Substitutions in a minibinder against FabZ

The target was the bacterial 3-hydroxyacyl-[acyl-carrier-protein] dehydratase FabZ.

Target sequence: MPFRLPEERLFNPDPTAYLPHRYPFLFLDRITAREPGVAAAAIRRVSADDHCFTSFLMVEGLAQLAGVATVQEEGEGGFLATIDHAEFLAPFCPGDTLAFSVRVVKSFGRLFMIDGEVSSGGTILTRASLTLGVGKL

Starting binder: GREAVLALARRLYEEARAEAGPDTDVMPVVLMGPDIARIMIAESRKDRPNVFNIKSYEVYLPERDR

Predicted complex (target, then binder):
Amino acid sequence: MPFRLPEERLFNPDPTAYLPHRYPFLFLDRITAREPGVAAAAIRRVSADDHCFTSFLMVEGLAQLAGVATVQEEGEGGFLATIDHAEFLAPFCPGDTLAFSVRVVKSFGRLFMIDGEVSSGGTILTRASLTLGVGKL
Amino acid sequence: GREAVLALARRLYEEARAEAGPDTDVMPVVLMGPDIARIMIAESRKDRPNVFNIKSYEVYLPERDR
Repeated sequence: MPFRLPEERLFNPDPTAYLPHRYPFLFLDRITAREPGVAAAAIRRVSADDHCFTSFLMVEGLAQLAGVATVQEEGEGGFLATIDHAEFLAPFCPGDTLAFSVRVVKSFGRLFMIDGEVSSGGTILTRASLTLGVGKL
Repeated sequence: GREAVLALARRLYEEARAEAGPDTDVMPVVLMGPDIARIMIAESRKDRPNVFNIKSYEVYLPERDR
């Protein structure tokens, strides 16, 4: 049997299941993959109504997704401590579907070091390295 | 509330601008939601304008609805 069970089916695709952020500050439309403590992925469609679609919104999306990847208990939340590096390689336009991906590189106590990427159509638009702390809200 | 977030963002920007050299651009970015705001203080060298070092602050807004 060439099939493998997708581990990501054990997660809620609604980002509000993991995050306190709400419209208009919730930048992720749908969680597409989640492995707690390890990685997460999400998408966002850029609409014509995104008048303030700047490269920093991609960084905010990565920060929110990092919270999805690292928060494991009810009542916990993430706080972003630093973005060590952000590189904007290409812009996005209305109509793009942005794919967000984060991976925990290392953790120490309640601090998580995370690499993130945002892409559209296979082209990487932004890379960032983030440090996130997780604690009770 | 909202005024406190903007005041904090201004203060953080001024501190970063004062410490940055003439070849470094400093830009504050404030993303404001109903319950949570994020302040980003982004620094880039003028010769590398697409590469940033960013300090980010997530601020929970009090329930001030008036």

All structures and binding changes described here were predicted by computation, not observed in experiments.

Step 1 was N50P/V51N/I54D. Binder Asn50 had hydrogen-bonded to the backbone of target Phe88, Val51 lay against target Glu87, and Ile54 touched target Phe56 and Ile83, pairing backbones with the latter. In the prediction, these substitutions appeared to compromise binding severely. No reliable pose emerged. Proline cannot donate a backbone hydrogen bond and aspartate brings charge among nonpolar groups, so either could have contributed.

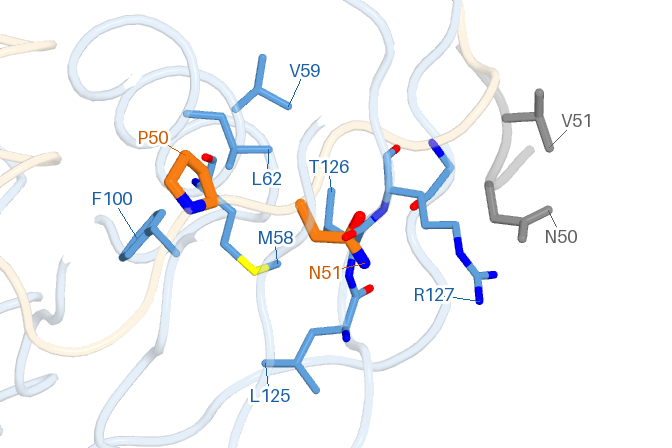
N50P/V51N overlaid on the earlier pose, with old side chains gray, new ones orange and target residues, including Glu87, blue. Only one of the repeated predictions is pictured each time, with dashes for its possible hydrogen bonds; some don't hold up in repeat predictions, and the text doesn't count them.

Step 2 tried I36K/M40K. Binder Ile36 had contacted target Pro20, His21 and Phe25, while Met40 met target Phe56 and Glu60. Against the incumbent, still the starting design, the pair sharply lowered predicted affinity. The variant could not be placed with confidence. Nearby target Glu60 probably could not compensate for putting two charges on a largely hydrophobic face.

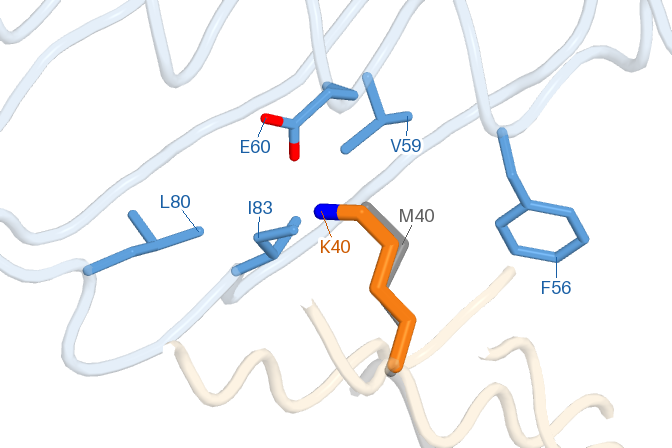
M40K on the earlier pose, with target Phe56, Glu60 and Ile83.

Step 3 evaluated V29Y/G33D. Binder Val29 had rested on target Phe56, and loop residue Gly33 grazed target Phe25. This binder was predicted to bind far more weakly than the incumbent. Its pose was uncertain, but tyrosine may have been too bulky, or the loop may have needed glycine's flexibility.

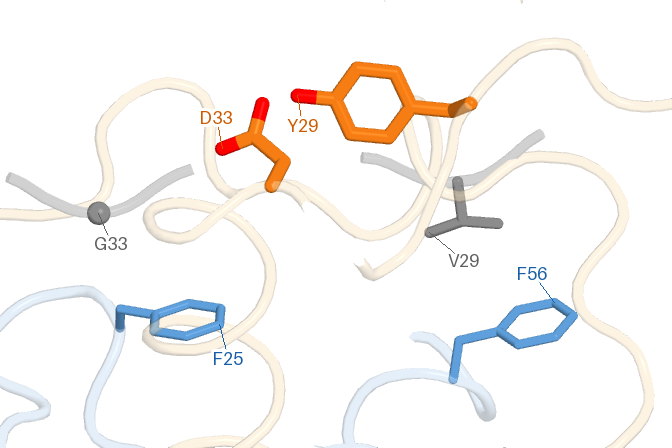
V29Y/G33D on the earlier pose, with target Phe25 and Phe56.

Step 4 made I54T/S56A/Y60R along the binder's third strand. Ile54 had engaged target Phe56 and Ile83, Ser56 brushed target Leu80, Ala81 and Ile83, and Tyr60 just reached target Pro20 and Gly78. Modelled binding appeared to suffer badly. There was no dependable structure, though swapping isoleucine for the smaller, more polar threonine was a plausible cause.

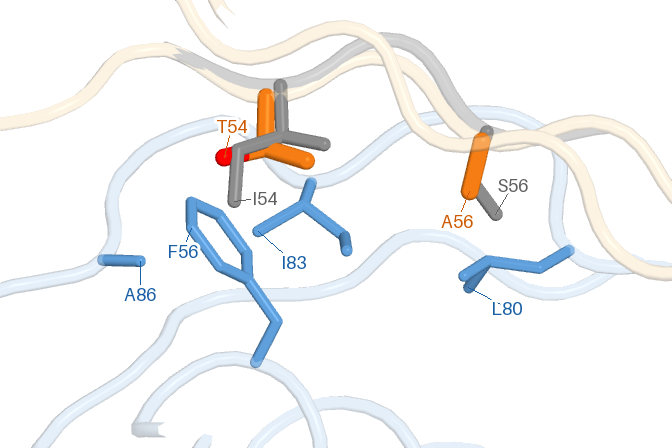
I54T/S56A on the earlier pose, with target Phe56, Leu80 and Ile83.

Step 5 was L31K/F52M/N53M. Binder Leu31 had sat against target Phe25, Leu57 and Glu60. Phe52 touched target Phe56 and Phe88 and paired backbones with target Ala86, while Asn53 skimmed target Ile83 and Asp84. With the incumbent as the baseline, computed affinity fell steeply. No clear pose resulted. Burying a lysine and losing an aromatic ring could both have been costly.

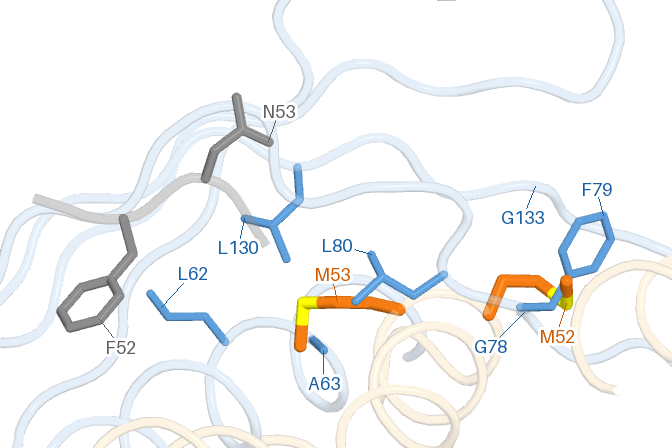
F52M/N53M on the earlier pose, with target Leu62, Phe79 and Leu80.

Step 6 evaluated G33Q/V51T/F52S. Binder Gly33 had lightly touched target Phe25, Val51 met target Glu87, and Phe52 spanned target Phe56 and Phe88. Predicted binding was much weaker than the incumbent's. The new contacts were uncertain, but serine presumably left the two target rings poorly covered.

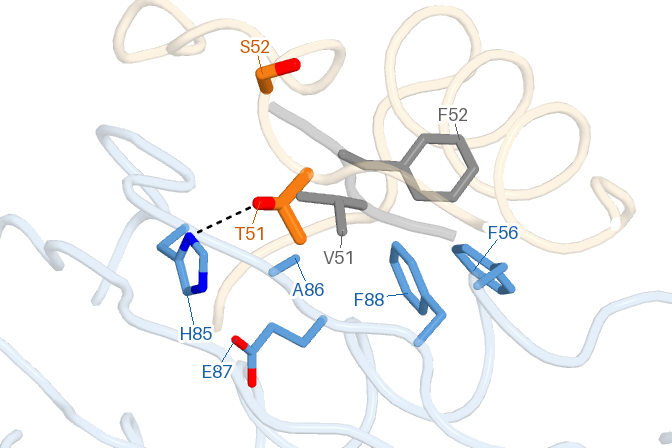
V51T/F52S with target Phe56, Glu87 and Phe88.

Step 7 introduced N50P/F52T, at binder positions that had formed backbone hydrogen bonds with target Phe88 and Ala86, respectively. The calculation suggested a heavy loss of binding and gave no trustworthy pose. Proline may have disrupted the backbone pairing, and threonine, although comfortable in strands, offers much less nonpolar surface than phenylalanine.

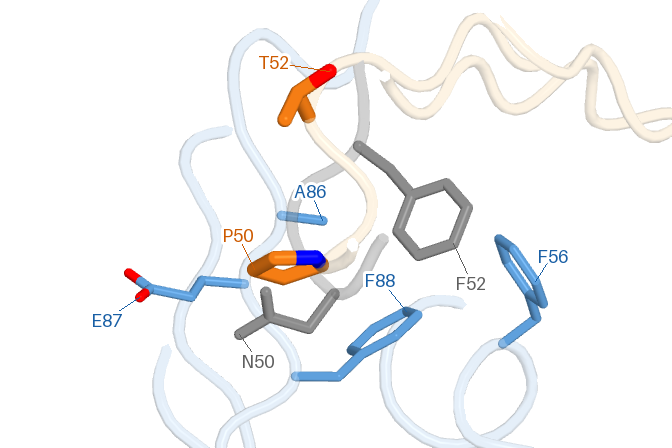
N50P/F52T on the earlier pose, with target Phe56, Ala86 and Phe88.

Step 8 tried M40F/Y60D. Binder Met40 had leaned on target Phe56 and Glu60, and Tyr60 made marginal contact with target Pro20 and Gly78. Relative to the incumbent, the pair lowered predicted affinity. With the placement unreliable, contacts could not explain the loss or assign it to either substitution.

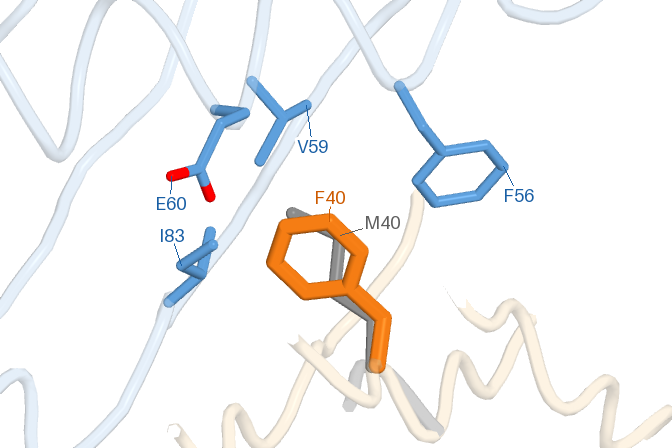
M40F with target Phe56, Val59, Glu60 and Ile83.

Step 9 evaluated L31I/S56P. Binder Leu31 had contacted target Phe25, Leu57 and Glu60, while Ser56 grazed target Leu80, Ala81 and Ile83. This binder was expected to bind far more weakly than the incumbent. It had no convincing pose. Isoleucine branches closer to the backbone than leucine and might have fitted poorly, but its effect could not be separated from the proline's.

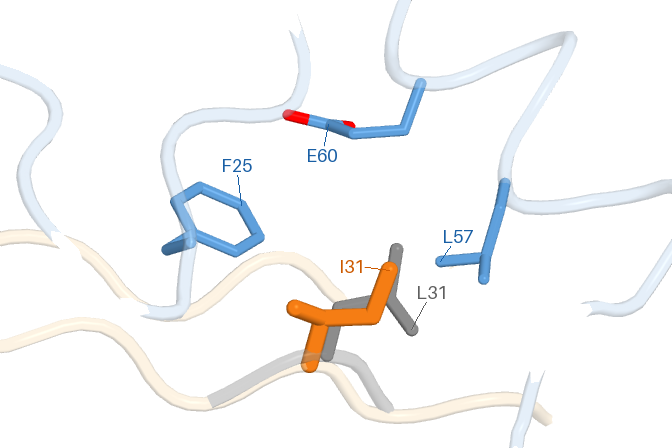
L31I on the earlier pose, with target Phe25, Leu57 and Glu60.

Step 10 combined L31K/A42Y/I54F. Binder Leu31 had covered target Phe25, Leu57 and Glu60, and both Ala42 and Ile54 touched target Phe56. In the model, binding appeared greatly compromised. The arrangement was unresolved, though two added rings could have crowded target Phe56, and lysine again replaced a hydrophobic contact.

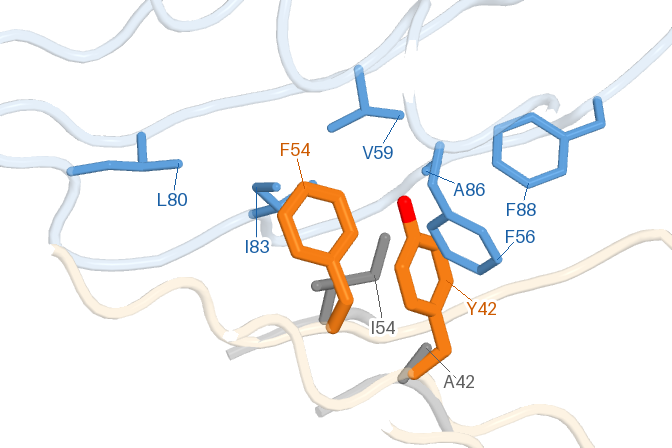
A42Y/I54F on the earlier pose, with target Phe56, Ile83 and Phe88.

Step 11 was L31Y/R38H/I54F. Binder Leu31 and Arg38 had both touched target Phe25 and Glu60, the arginine forming a salt bridge with the glutamate, while Ile54 met target Phe56 and Ile83. Predicted affinity dropped far below that of the incumbent, which remained the starting design. No firm pose was found. Histidine, shorter and mostly neutral, probably gave up the salt bridge, and the other rings may have been oversized.

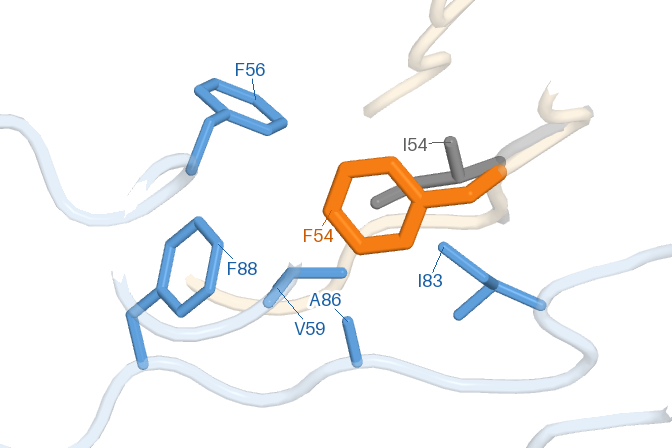
I54F on the earlier pose, with target Phe56, Val59 and Ile83.

Step 12 evaluated M40F/S56P. Binder Met40 had lain against target Phe56 and Glu60, and Ser56 only brushed target Leu80, Ala81 and Ile83. This binder was predicted to bind much more strongly and became the incumbent. Phe40 kept methionine's partners and added target Ile83, while Pro56 settled against target Leu80, Ala81 and Thr82. Elsewhere, binder Pro34 gained contact with target Pro24, and Val51 with target His85. Binder Ile36 lost target Pro20 and His21, and Glu58 lost its hydrogen bond to that histidine. Fuller coverage of the target strand from Leu80 to Ile83 likely outweighed those losses. Both substitutions had appeared in losing variants, so either their earlier companions were harmful or they needed each other.

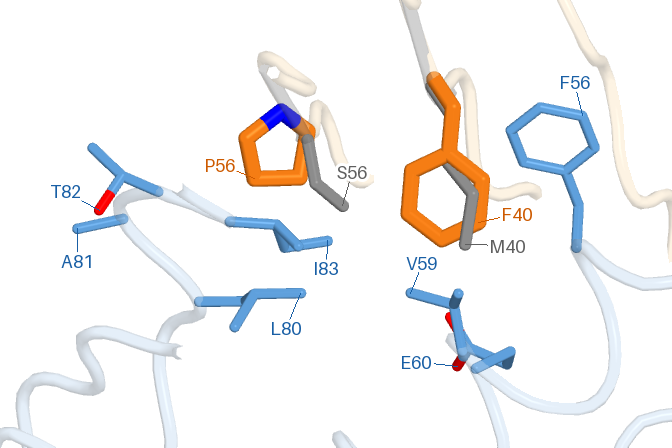
M40F/S56P with target Phe56, Glu60 and Leu80 through Ile83.

Step 13 applied F52V/N53D/P56S to the new incumbent. Binder Phe52 had contacted target Phe56 and Phe88, Asn53 skimmed target Ile83 through His85, and Pro56 rested on target Leu80 through Thr82. Computed binding appeared to deteriorate drastically. No reliable pose remained. Lost packing at two sites and repulsion from target Asp84 were all possible causes.

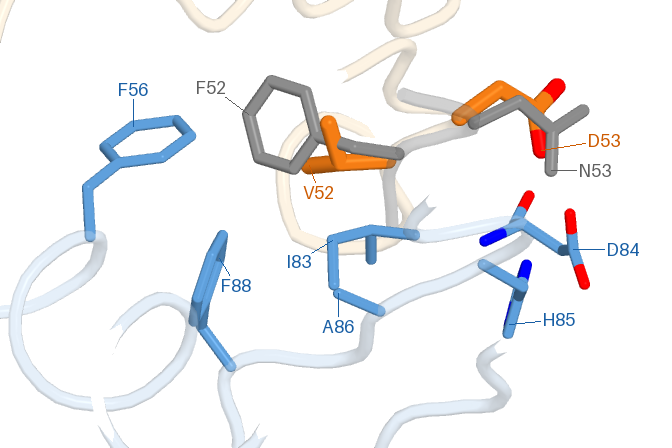
F52V/N53D with target Phe56, Asp84 and Phe88.

Step 14 tried T24I/F40M. Binder Thr24 had no consistent target contact, whereas Phe40 touched target Phe56, Glu60 and Ile83. With the incumbent as the baseline, the pair greatly lowered predicted affinity. The pose became uncertain. Losing the ring seemed the likelier cause, given its place in the interface, although it was not tested alone.

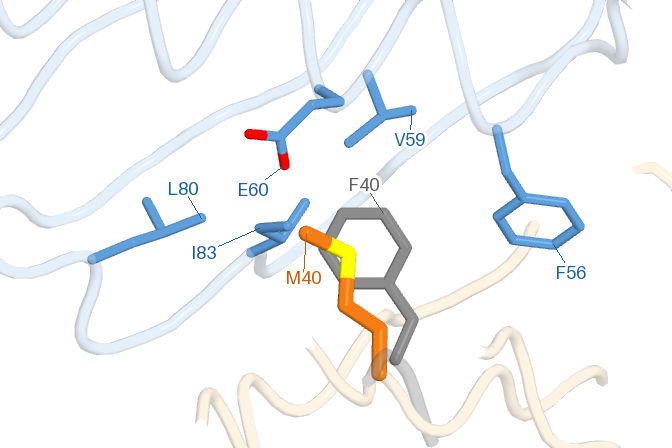
F40M on the earlier pose, with target Phe56, Glu60 and Ile83.

Step 15 evaluated L31Y/E58K. Binder Leu31 had nestled against target Phe25, Leu57 and Glu60, while Glu58 now only grazed target His21. Modelled binding was far weaker than the incumbent's. The new contacts could not be trusted, but a site shaped for leucine would fit the losses seen with lysine, isoleucine and tyrosine. The charge reversal might also have mattered.

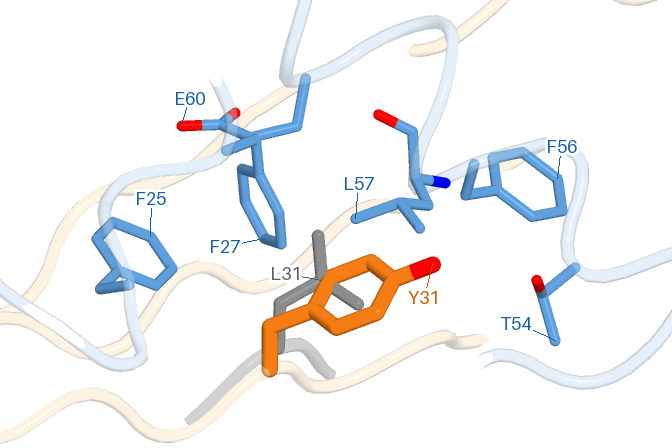
L31Y with target Phe25, Leu57 and Glu60.

Step 16 made R38K/F52H. Binder Arg38 had touched target Phe25 and Glu60, salt-bridging the latter, and Phe52 met target Phe56 and Phe88. In the prediction, the pair appeared to compromise binding. Lys38 kept the salt bridge and the contact with target Phe25, but lost its packing against target Glu60. His52 retained both target rings and the backbone bond to target Ala86, adding another to target His85. Similar contacts apparently did not suffice, perhaps because lysine lacks arginine's broad, flat tip and histidine is more polar than phenylalanine.

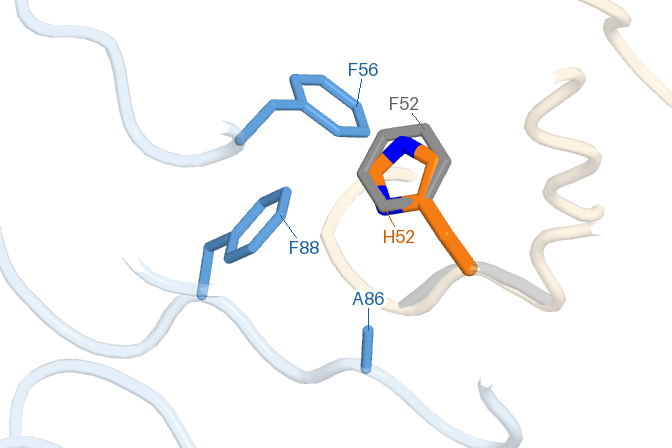
F52H with target Phe56, Ala86 and Phe88.

Step 17 was F52R/E58N. Binder Phe52 had bridged target Phe56 and Phe88, and Glu58 lay just within reach of target His21. Compared with the incumbent, expected affinity fell sharply. The model settled on no clear pose. Arginine probably suited that nonpolar patch poorly, consistent with a preference for a hydrophobic ring.

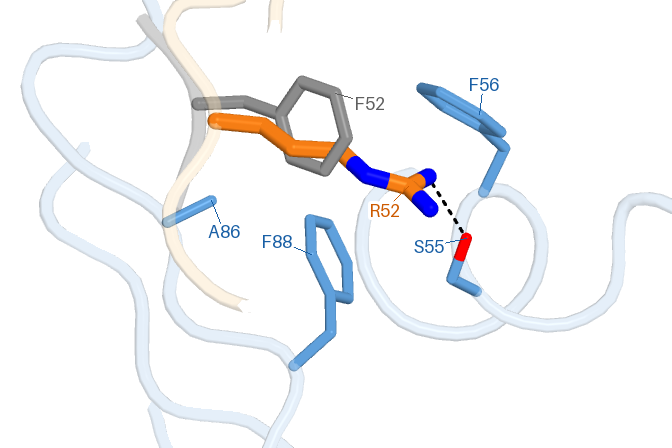
F52R with target Phe56, Ala86 and Phe88.

Step 18 evaluated T24I/P34N/N53K. Binder Thr24 had no lasting target contact, loop residue Pro34 touched target Pro24, and Asn53 brushed target Ile83, Asp84 and His85. This binder was predicted to bind more strongly than the incumbent and replaced it. Ile24 still lacked a steady partner, Asn34 kept target Pro24, Lys53 grazed target Ile83 and Asp84, and Val51 lost target His85. These contacts did not explain the gain. Lysine might have been attracted to target Asp84, but no salt bridge appeared.

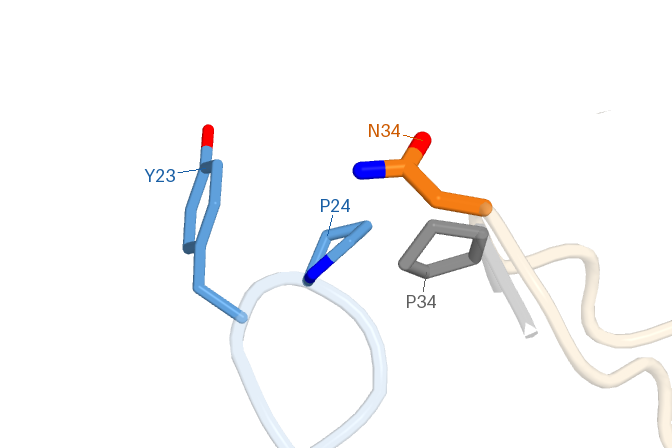
P34N with target Tyr23 and Pro24.

The best design overall carried T24I/P34N/M40F/N53K/S56P. It had a confidently modelled interface and was predicted to bind far better than the start.

Final binder: GREAVLALARRLYEEARAEAGPDIDVMPVVLMGNDIARIFIAESRKDRPNVFKIKPYEVYLPERDR

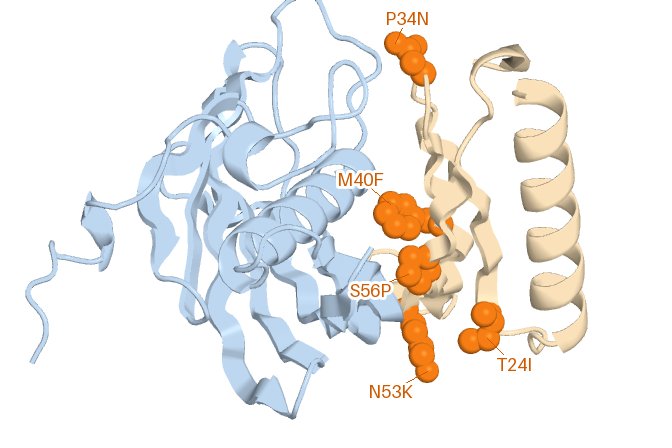
The final complex, with the target pale blue, the binder pale orange and side chains that differ from the start as orange spheres.

The predictions favored a largely hydrophobic sheet around target Phe56, supplied by binder Met27, Val29, Phe40, Ala42, Phe52 and Ile54. They preferred phenylalanine at binder position 52, against target Phe56 and Phe88, and binder Phe40 together with Pro56, covering target Leu80 through Ile83. Binder Leu31, Ile36 and Arg38 covered target Phe25, with the arginine also salt-bridging target Glu60. Backbone hydrogen bonds from binder positions 50, 52 and 54 to target Phe88, Ala86 and Ile83 aligned the two chains.

The predictions disfavored variants that put new charged or polar side chains at the binder's nonpolar strand contacts, rings at its positions 29, 31, 42 or 54, or proline at its position 50. Every variant replacing binder Leu31, Phe52 or Ile54 fared worse. Since substitutions always came in groups, these single-position preferences remained inferences.